Student: I have two sequences in front of me, each numbered sequentially from its first residue. The target is a DUF4442 domain-containing protein from Actinomycetes: MAATVPMAATLSIEFLETTAEHAVARLPDRPAYHNHVGGPHAGAMFTLAETASGAVVLAAFADRLSQAVPLAVRAEIGYRKLAMGPVTATARLGRPAADVIAELDRGERPEFPVTVAIRREDGAVTGEMSIVWTLRPNG
The starting binder is a nanobody: EVKLVESGGGLVQPGGSLRLSCAASGSISSFDYVGWYRQTPGKQRDLVADINGDGYPYYGDSVKGRFTISRDNTKNTVYLQMNSLKPEDTAVYYCYGDKSIFDDYWGQGTQVTVSS

Predicted structure:
Amino acid sequence: MAATVPMAATLSIEFLETTAEHAVARLPDRPAYHNHVGGPHAGAMFTLAETASGAVVLAAFADRLSQAVPLAVRAEIGYRKLAMGPVTATARLGRPAADVIAELDRGERPEFPVTVAIRREDGAVTGEMSIVWTLRPNG
Amino acid sequence: EVKLVESGGGLVQPGGSLRLSCAASGSISSFDYVGWYRQTPGKQRDLVADINGDGYPYYGDSVKGRFTISRDNTKNTVYLQMNSLKPEDTAVYYCYGDKSIFDDYWGQGTQVTVSS
């Protein structure tokens, strides 16, 4: 998972758990990612959330990756409580994977949401992303 | 304004169970997140569990597998079932609700003590 996403390796994102329904990824606390107040920069938080969403997408649709490419369509992120220290993103597939696969197998171009919560070490939600993905058939 | 009132705390032996309740004076369906934090003396509050508007629970690592959060929107109540309690679970437990990025609501807290 991490080895196929160079940006995740660049930010030292740790993949703690990945299933077909959810993924958990962590952004370590490093000065290179800090904003002007010593918390993770909003862009690093966006990257963490997008990366976690991509992890669940790759896992859920692993058996279709030779036939279609997953692509992010659009994303919205809200920054909530102040982020300090390392942060952890939990991404969840917003539709059953089987329904998305059935649409793809019928020759459609499915879209599906992934939701992501970003939490600091005390558990408080510091950010929330809604991101829509598609599976674009090859050829 | 929404008030949150906890109940169900108390003294329990290690390995025992407690069920905490949090009654809201308004609709809990308006919260983006509703749940429980706990605090021991000298430490900041840490998330125990919360549940979002879609019903997805999230648990802190130290309670995963032992605690279950649920909500009853018709009773405007959030529950925390605490099983296999350990002395480390001793804390003041706070109900909280998060309606927007600026609006946090906190209960007064209920003491849970796990001791033989």
Which part of the target does the nanobody face?

Tutor: A patch made of strands and loops. The strands supply the target's Thr90, Arg92, Ala117, Arg119 and Glu128, and the loops supply Arg80, Lys81, Asp122, Gly123, Ala124 and Val125. It is rich in positive charge, with Glu128 and Asp122 as acidic exceptions.

Student: And how does the starting nanobody meet it?

Tutor: In CDR1, the binder's Asp32 pairs with the target's Arg80, while Tyr33 lies against Val125 and Glu128 and hydrogen-bonds to Glu128. In CDR2, Asp50 forms a salt bridge with Arg119, Tyr56 covers Arg92, and Tyr58 covers Arg119. In CDR3, Asp98 bridges to Arg80 and Lys81, Ile101 rests on Arg80, and Asp104 pairs with Lys81. Framework Leu47 adds a backbone hydrogen bond to Asp122 and sits against Gly123. All of this is computed, structures and outcomes alike: a model's score for the predicted interface, not a laboratory measurement, decides whether a change counts as a gain or a loss.

Student: The first candidate is Tyr56Gly/Asp98Ala/Ile101Val, one change in CDR2 and two in CDR3. How does it compare with the starting design?

Tutor: It is predicted to weaken binding severely, so the start remains the current lead. Tyr56 had covered Arg92, Asp98 had bridged to Arg80 and Lys81, and Ile101 had rested on Arg80. With the changes, the model no longer places the nanobody reliably, so no new contacts can be read. A likely factor is the lost negative charge at 98, facing two basic residues, but the three changes cannot be separated.

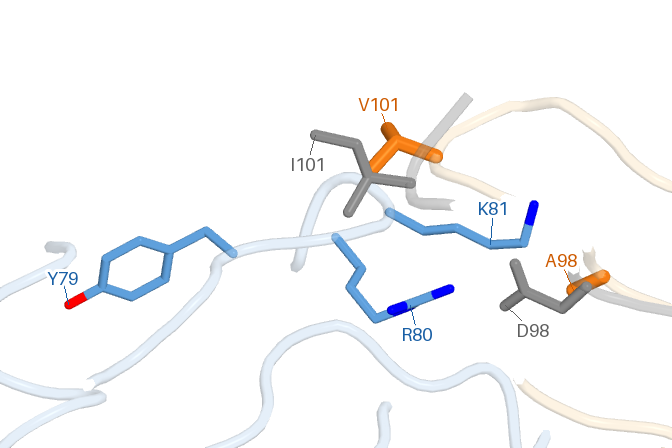
Close-up of Ile101Val and Asp98Ala, with the old side chains gray, the new ones orange and the target's Tyr79, Arg80 and Lys81 blue. Each close-up shows one of several predicted models, with close polar atoms joined by dashes; the text counts only contacts that most of the models share.

Student: What about Asp54Glu/Tyr58Phe in CDR2 together with Asp104Glu in CDR3?

Tutor: The modelled interaction stays about as strong as before, and the current lead is kept. Residue 54 has no steady contact with the target as Asp or as Glu. Phe58 still lies on Arg119, as Tyr58 did, which suggests that the ring matters more there than the hydroxyl. Asp104 had a salt bridge with Lys81, whereas Glu104 only grazes that lysine. Either that loss costs little or another change offsets it.

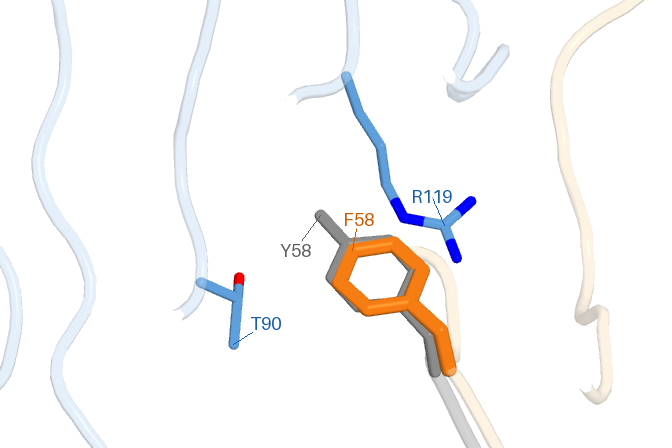
Close-up of Tyr58Phe, with the target's Thr90 and Arg119.

Student: Next is Tyr56Glu/Asp104Gln. One puts an acid opposite the target's Arg92, and the other removes an acid near Lys81.

Tutor: Binding is predicted to weaken greatly, and the lead stands. Tyr56 had packed against Arg92 and Asp104 had paired with Lys81; afterwards neither position has a dependable placement. Gln104 is neutral, so it cannot form the salt bridge that Asp104 made. Glu56 could in principle attract Arg92, yet that is not enough to rescue this pair. Which change does more harm is unresolved.

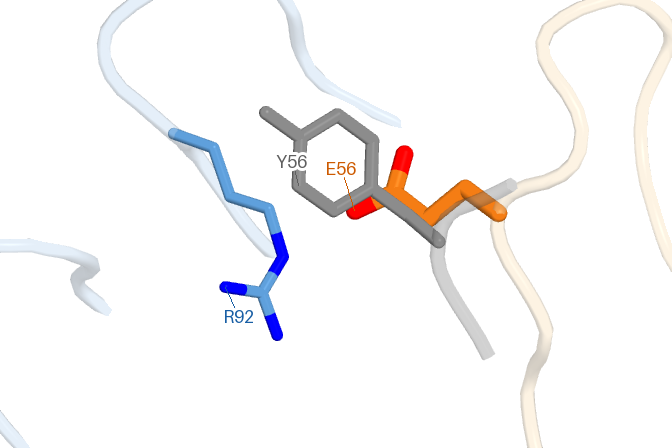
Close-up of Tyr56Glu, with the target's Arg92.

Student: Now a single change in CDR3, Asp98Glu. The charge is the same and the side chain is longer.

Tutor: This one is predicted to strengthen binding, and Asp98Glu is carried forward in the new lead. Asp98 had bridged to both Arg80 and Lys81, while Glu98 keeps only the bridge to Arg80. Counting contacts therefore doesn't explain the gain. The extra reach of Glu may suit Arg80 better, but that is only an inference. Because the change was made alone, the improvement does belong to it.

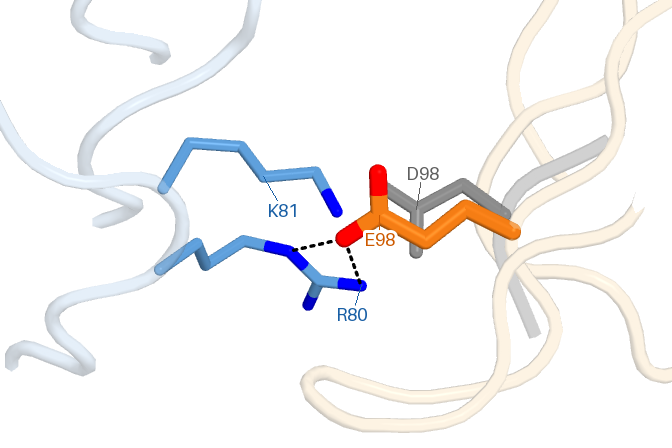
Close-up of Asp98Glu, with the target's Arg80 and Lys81.

Student: From that lead, the next candidate is Tyr33Trp/Tyr56Phe/Glu98Asp, which touches all three CDRs and returns 98 to its original residue.

Tutor: The modelled interaction gets far weaker, so Glu98 and both tyrosines stay. In the lead, Tyr33 lies on Val125 and Glu128 with a hydrogen bond to Glu128, Tyr56 covers Arg92, and Glu98 bridges to Arg80. None of these can be traced with confidence in the variant. Asp98 was present in the starting design, so it seems unlikely to account for so large a drop by itself. Trp33 and Phe56 each lose the tyrosine hydroxyl, but their shares cannot be told apart.

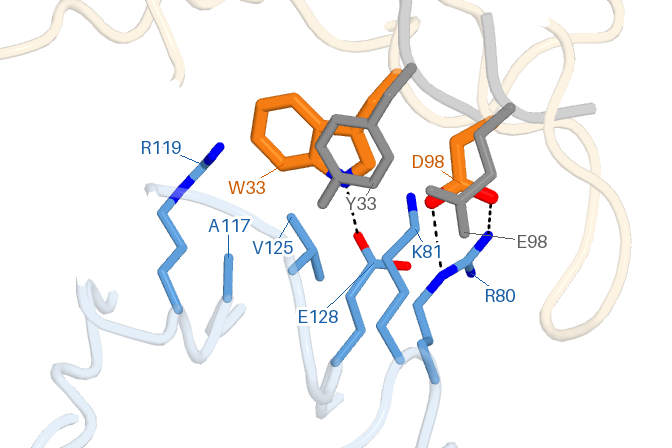
Close-up of Tyr33Trp and Glu98Asp, with the target's Arg80, Lys81, Ala117, Arg119, Val125 and Glu128.

Student: Consider Tyr58Phe again, this time joined with Ile101Pro in CDR3.

Tutor: The pair is predicted to strengthen binding, and both changes join Glu98 in the current lead. Phe58 keeps its place on Arg119. Pro101 still rests on Arg80, as Ile101 did, and its backbone gains a hydrogen bond to the target's Lys81. That new bond may help. Tyr58Phe was also part of the earlier candidate that scored level, which hints at proline as the source of the gain, though neither change was tested alone.

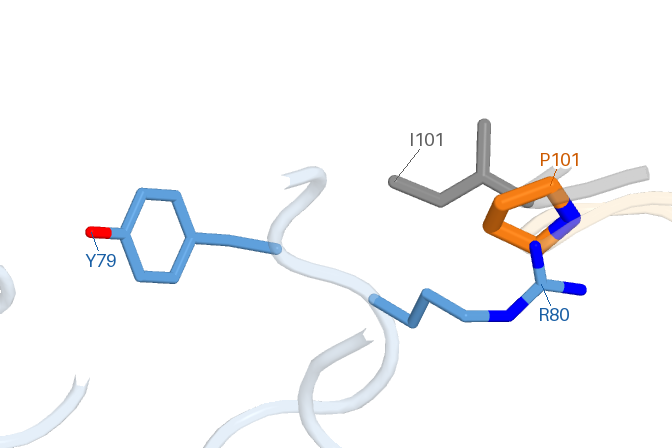
Close-up of Ile101Pro, with the target's Tyr79 and Arg80.

Student: The next candidate is Tyr33Glu/Pro101Ala, an acid in CDR1 and a smaller residue in CDR3.

Tutor: Binding is expected to be much weaker, and the lead is unchanged. Tyr33 had its contacts with Val125 and Glu128, and Pro101 had its packing on Arg80 and its backbone bond to Lys81. The prediction for the variant is too uncertain to show either residue at work. Glu33 would bring negative charge towards the target's Glu128, so repulsion is a plausible part of the cause. Pro101Ala may contribute too.

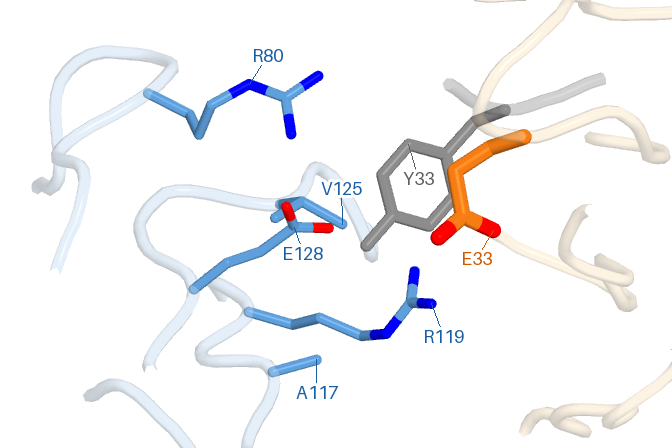
Close-up of Tyr33Glu, with the target's Arg80, Ala117, Arg119, Val125 and Glu128.

Student: What if position 33 is trimmed instead? The candidate is Tyr33Ala/Tyr96Glu, with the second change in CDR3.

Tutor: Again the modelled interaction becomes far weaker, and both tyrosines are kept. Tyr96 has only a marginal contact with Lys81 in the lead, while Tyr33 is central, packing on Val125 and Glu128 and hydrogen-bonding to the latter. The variant gives no trustworthy binding arrangement. Ala33 has neither a ring nor a polar group to replace what Tyr33 offered, which probably matters, although Tyr96Glu came with it.

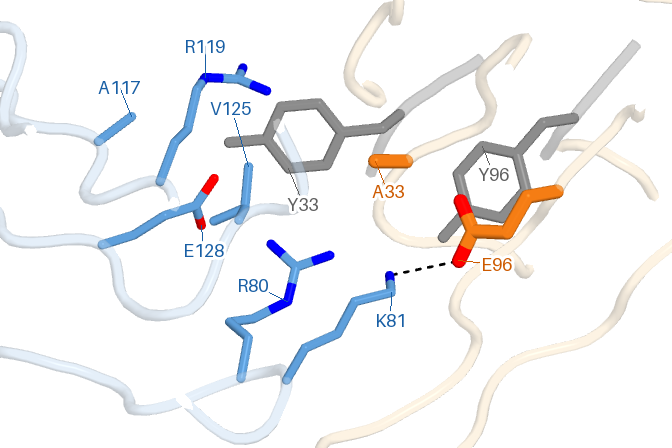
Close-up of Tyr33Ala and Tyr96Glu, with the target's Arg80, Lys81, Ala117, Arg119, Val125 and Glu128.

Student: Here is a broader swap: Asp32Pro in CDR1 with Asp50Phe/Tyr56Arg in CDR2.

Tutor: It is predicted to weaken binding drastically, so the lead holds. Asp32 had a salt bridge with Arg80, Asp50 had one with Arg119, and Tyr56 covered Arg92. None of the replacements has a clear position at the site. The changes remove two negative charges and add a positive one, a poor match for a basic surface. The individual costs remain unknown.

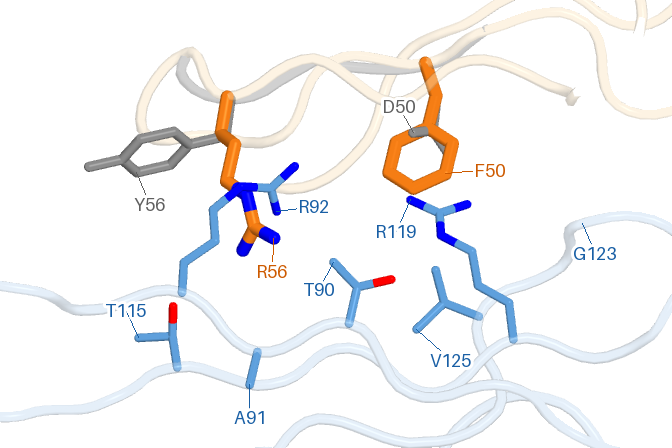
Close-up of Asp50Phe and Tyr56Arg, the variant laid onto the earlier design's pose, with the target's Thr90, Ala91, Arg92, Thr115, Arg119, Gly123 and Val125.

Student: Position 33 comes up by itself this time, as Tyr33His.

Tutor: The single change is predicted to weaken binding severely, and Tyr33 stays. His33 still touches Val125 and Glu128 and still hydrogen-bonds to Glu128, but the nanobody's overall pose shifts. The listed contacts therefore don't account for the drop. Histidine is smaller than tyrosine and may fill the spot less well. Since nothing else changed, the loss can be assigned to position 33.

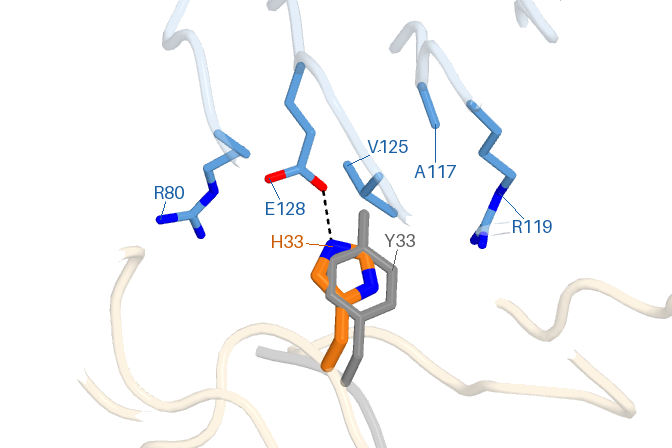
Close-up of Tyr33His, with the target's Arg80, Ala117, Arg119, Val125 and Glu128.

Student: How does Phe58Glu/Tyr96Gln/Pro101Tyr do? Glu58 would face the target's Arg119.

Tutor: Poorly: the modelled interaction gets much weaker, and the lead is retained. Phe58 had lain on Arg119, Tyr96 had barely met Lys81, and Pro101 had rested on Arg80 with a backbone bond to Lys81. The variant's placement is too unsure to show what replaces them. Glu58 has the opposite charge to Arg119 but lacks the aromatic face of Phe, and the charge evidently doesn't save this combination. No single change can be blamed.

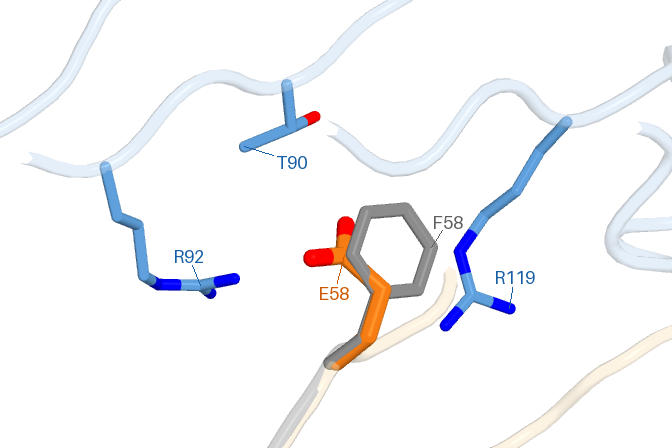
Close-up of Phe58Glu, the variant laid onto the earlier design's pose, with the target's Thr90, Arg92 and Arg119.

Student: The next candidate is Pro57Ile in CDR2 with Phe102Asp/Asp103Asn in CDR3. Do those positions touch the target at all?

Tutor: The trio is predicted to strengthen binding, and all three changes enter the current lead. Direct contacts at these positions are scant. Pro57 had grazed Arg92 and Ile57 has nothing steady; Asp102 comes only faintly near Lys81, where Phe102 had no contact; and residue 103 has none before or after. Elsewhere, Glu98 gains a salt bridge with Lys81 beside the one with Arg80, while Pro101 loses its backbone bond to Lys81. An added acid near basic residues may help, but the gain belongs to the group.

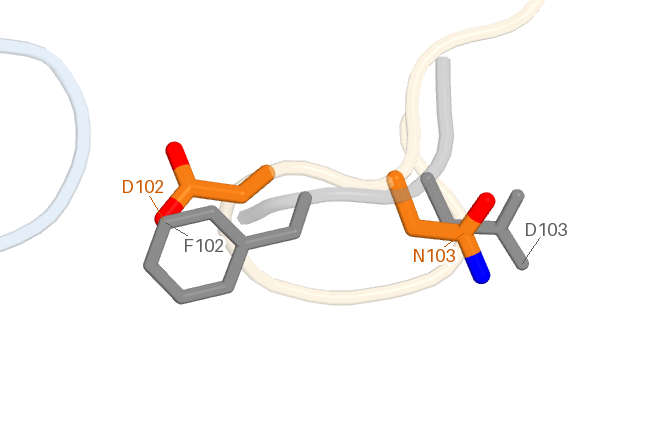
Close-up of Phe102Asp and Asp103Asn, with no target residue close enough to be drawn.

Student: From this lead, try Tyr33Trp/Phe58Met/Pro101Ala.

Tutor: Binding is predicted to fall sharply, and none of the three is adopted. Tyr33 had met Val125 and Glu128, Phe58 had covered Arg119, and Pro101 had packed on Arg80. The model offers no settled arrangement for their replacements. Met58 is nonpolar like Phe but not aromatic, which may be a drawback beside Arg119. With Trp33 and Ala101 also present, that remains a guess.

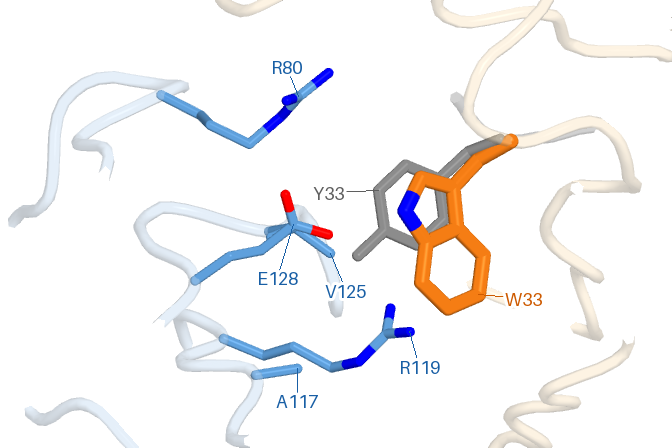
Close-up of Tyr33Trp, the variant laid onto the earlier design's pose, with the target's Arg80, Ala117, Arg119, Val125 and Glu128.

Student: And Tyr33Trp paired with Phe58Asp?

Tutor: The modelled interaction is far weaker here too, so Tyr33 and Phe58 remain. Their contacts, with Val125 and Glu128 for the first and Arg119 for the second, cannot be recovered with any confidence. Trp33 is aromatic but bulkier than Tyr and has no hydroxyl, which may suit this spot less well. Asp58 replaces a ring with a short acid, so it could equally be responsible.

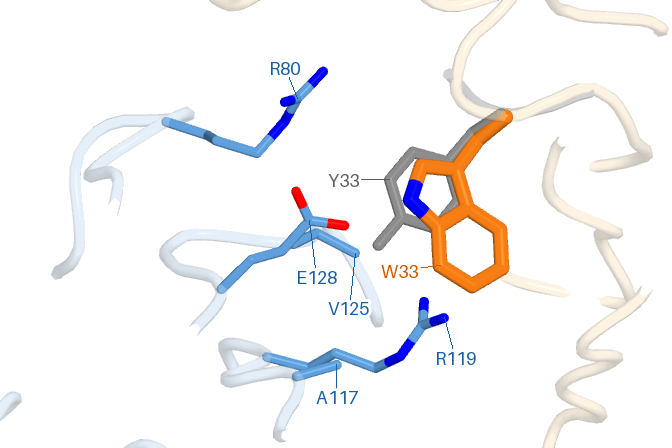
Close-up of Tyr33Trp, the variant laid onto the earlier design's pose, with the target's Arg80, Ala117, Arg119, Val125 and Glu128.

Student: Now Phe58Tyr/Glu98Asp, two returns to the starting residues, plus Ser100Arg in CDR3.

Tutor: It is predicted to weaken binding, plainly but less drastically than many others, and the lead stays. Tyr58 still covers Arg119, and Asp98 still bridges to Arg80 and Lys81. Ser100 had hardly met Arg80; Arg100 now lies against it, like charge beside like charge, and Pro101 loses its packing on that residue. Repulsion between the two arginines is a reasonable suspect, though the other changes may share the cost.

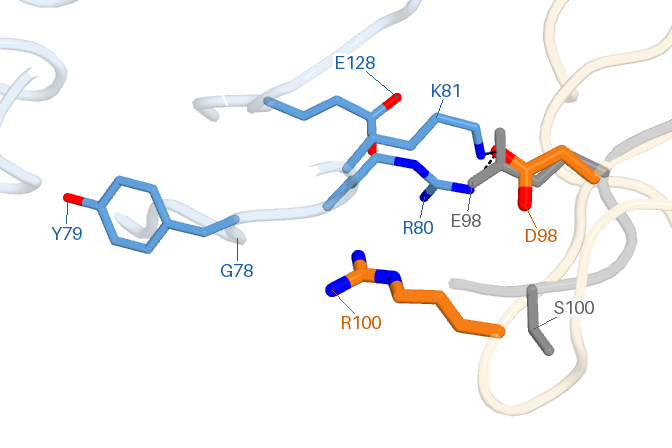
Close-up of Glu98Asp and Ser100Arg, with the target's Gly78, Tyr79, Arg80, Lys81 and Glu128.

Student: Keep those two returns, but swap the arginine for Pro101Ile: Phe58Tyr/Glu98Asp/Pro101Ile.

Tutor: The predicted loss is large, and the lead keeps Phe58, Glu98 and Pro101. Yet the main contacts all persist: Tyr58 on Arg119, Asp98 bridging to Arg80 and Lys81, and Ile101 against Arg80. They don't explain the result. Proline is more rigid than isoleucine, so the loop may hold its shape less well, but that is conjecture.

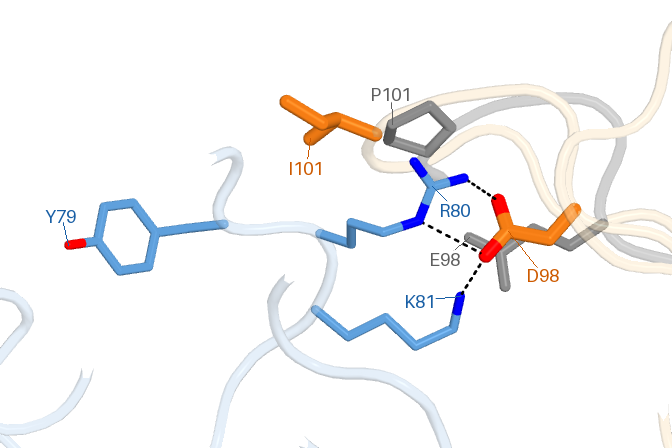
Close-up of Glu98Asp and Pro101Ile, with the target's Tyr79, Arg80 and Lys81.

Student: Asn52Gln is a single, modest change in CDR2. Does it register?

Tutor: Yes, it is predicted to weaken binding severely, so Asn52 is kept. Asn52 only brushes the target's Arg92, and Gln52 has no reliable placement, so lost contact is a thin explanation. The amide is the same and the side chain is longer; perhaps there is little room for the extra length. The loss does belong to this change, since it was made alone.

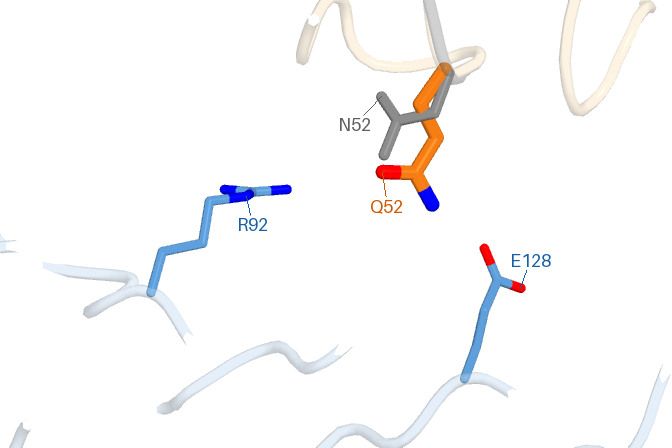
Close-up of Asn52Gln, the variant laid onto the earlier design's pose, with the target's Arg92 and Glu128.

Student: What about Asp50Arg/Tyr56Arg in CDR2 with Glu98Met in CDR3?

Tutor: The modelled interaction becomes far weaker, and the lead is unchanged. Asp50 had bridged to Arg119, Tyr56 had covered Arg92, and Glu98 had bridged to Arg80 and Lys81. No dependable pose remains. The candidate removes two acids and adds two arginines facing a basic surface, so charge repulsion is a likely contributor, but the shares can't be divided.

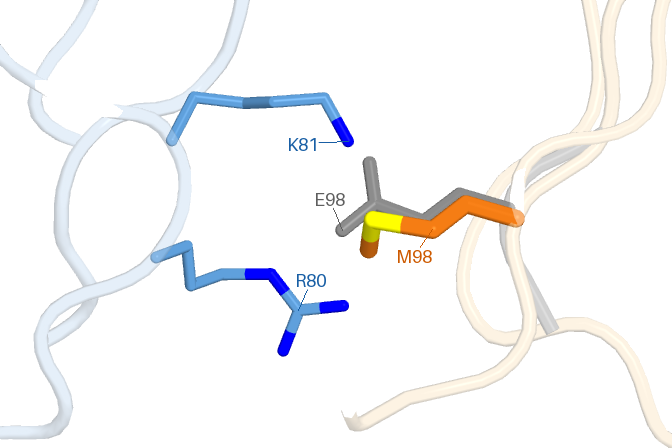
Close-up of Glu98Met, the variant laid onto the earlier design's pose, with the target's Arg80 and Lys81.

Student: Which design is the best overall, then?

Tutor: The one carrying Pro57Ile/Tyr58Phe/Asp98Glu/Ile101Pro/Phe102Asp/Asp103Asn. It is predicted to bind far more strongly than the start, with moderate confidence in its modelled interface. Here is the final binder: EVKLVESGGGLVQPGGSLRLSCAASGSISSFDYVGWYRQTPGKQRDLVADINGDGYIFYGDSVKGRFTISRDNTKNTVYLQMNSLKPEDTAVYYCYGEKSPDNDYWGQGTQVTVSS

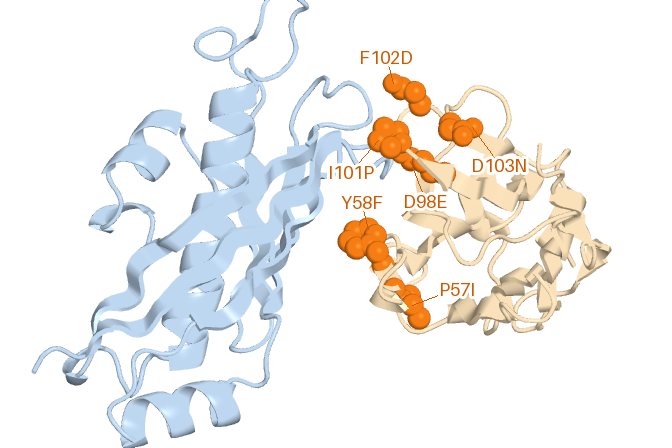
The whole final complex, with the target pale blue, the binder pale orange and the side chains that differ from the start shown as orange spheres.

Student: What does this target want from a binder?

Tutor: The predictions favor acids facing its basic patch. Asp32 and Glu98 serve Arg80, with Glu98 also reaching Lys81, and Asp50 serves Arg119. At 98, Glu beats Asp when tested alone. Asp104 pairs with Lys81, though Glu was tolerated there in a mixed candidate. Avoid adding positive charge near these arginines; every candidate that did so lost ground, always alongside other changes.

Student: And the uncharged positions?

Tutor: Keep Tyr33 against Val125 and Glu128: His alone was costly, and Trp, Glu and Ala appeared only in losing combinations. Tyr56 over Arg92 also looks worth keeping, since Gly, Glu, Phe and Arg all came with large losses, though never alone. Position 58 favors an aromatic ring over Arg119, with Phe at least as good as Tyr in the evidence so far. Pro101 is the favored partner for Arg80, with its own share of the gain unproven. Leave Asn52 alone even though it barely meets the target, because a small contact doesn't mean a small effect.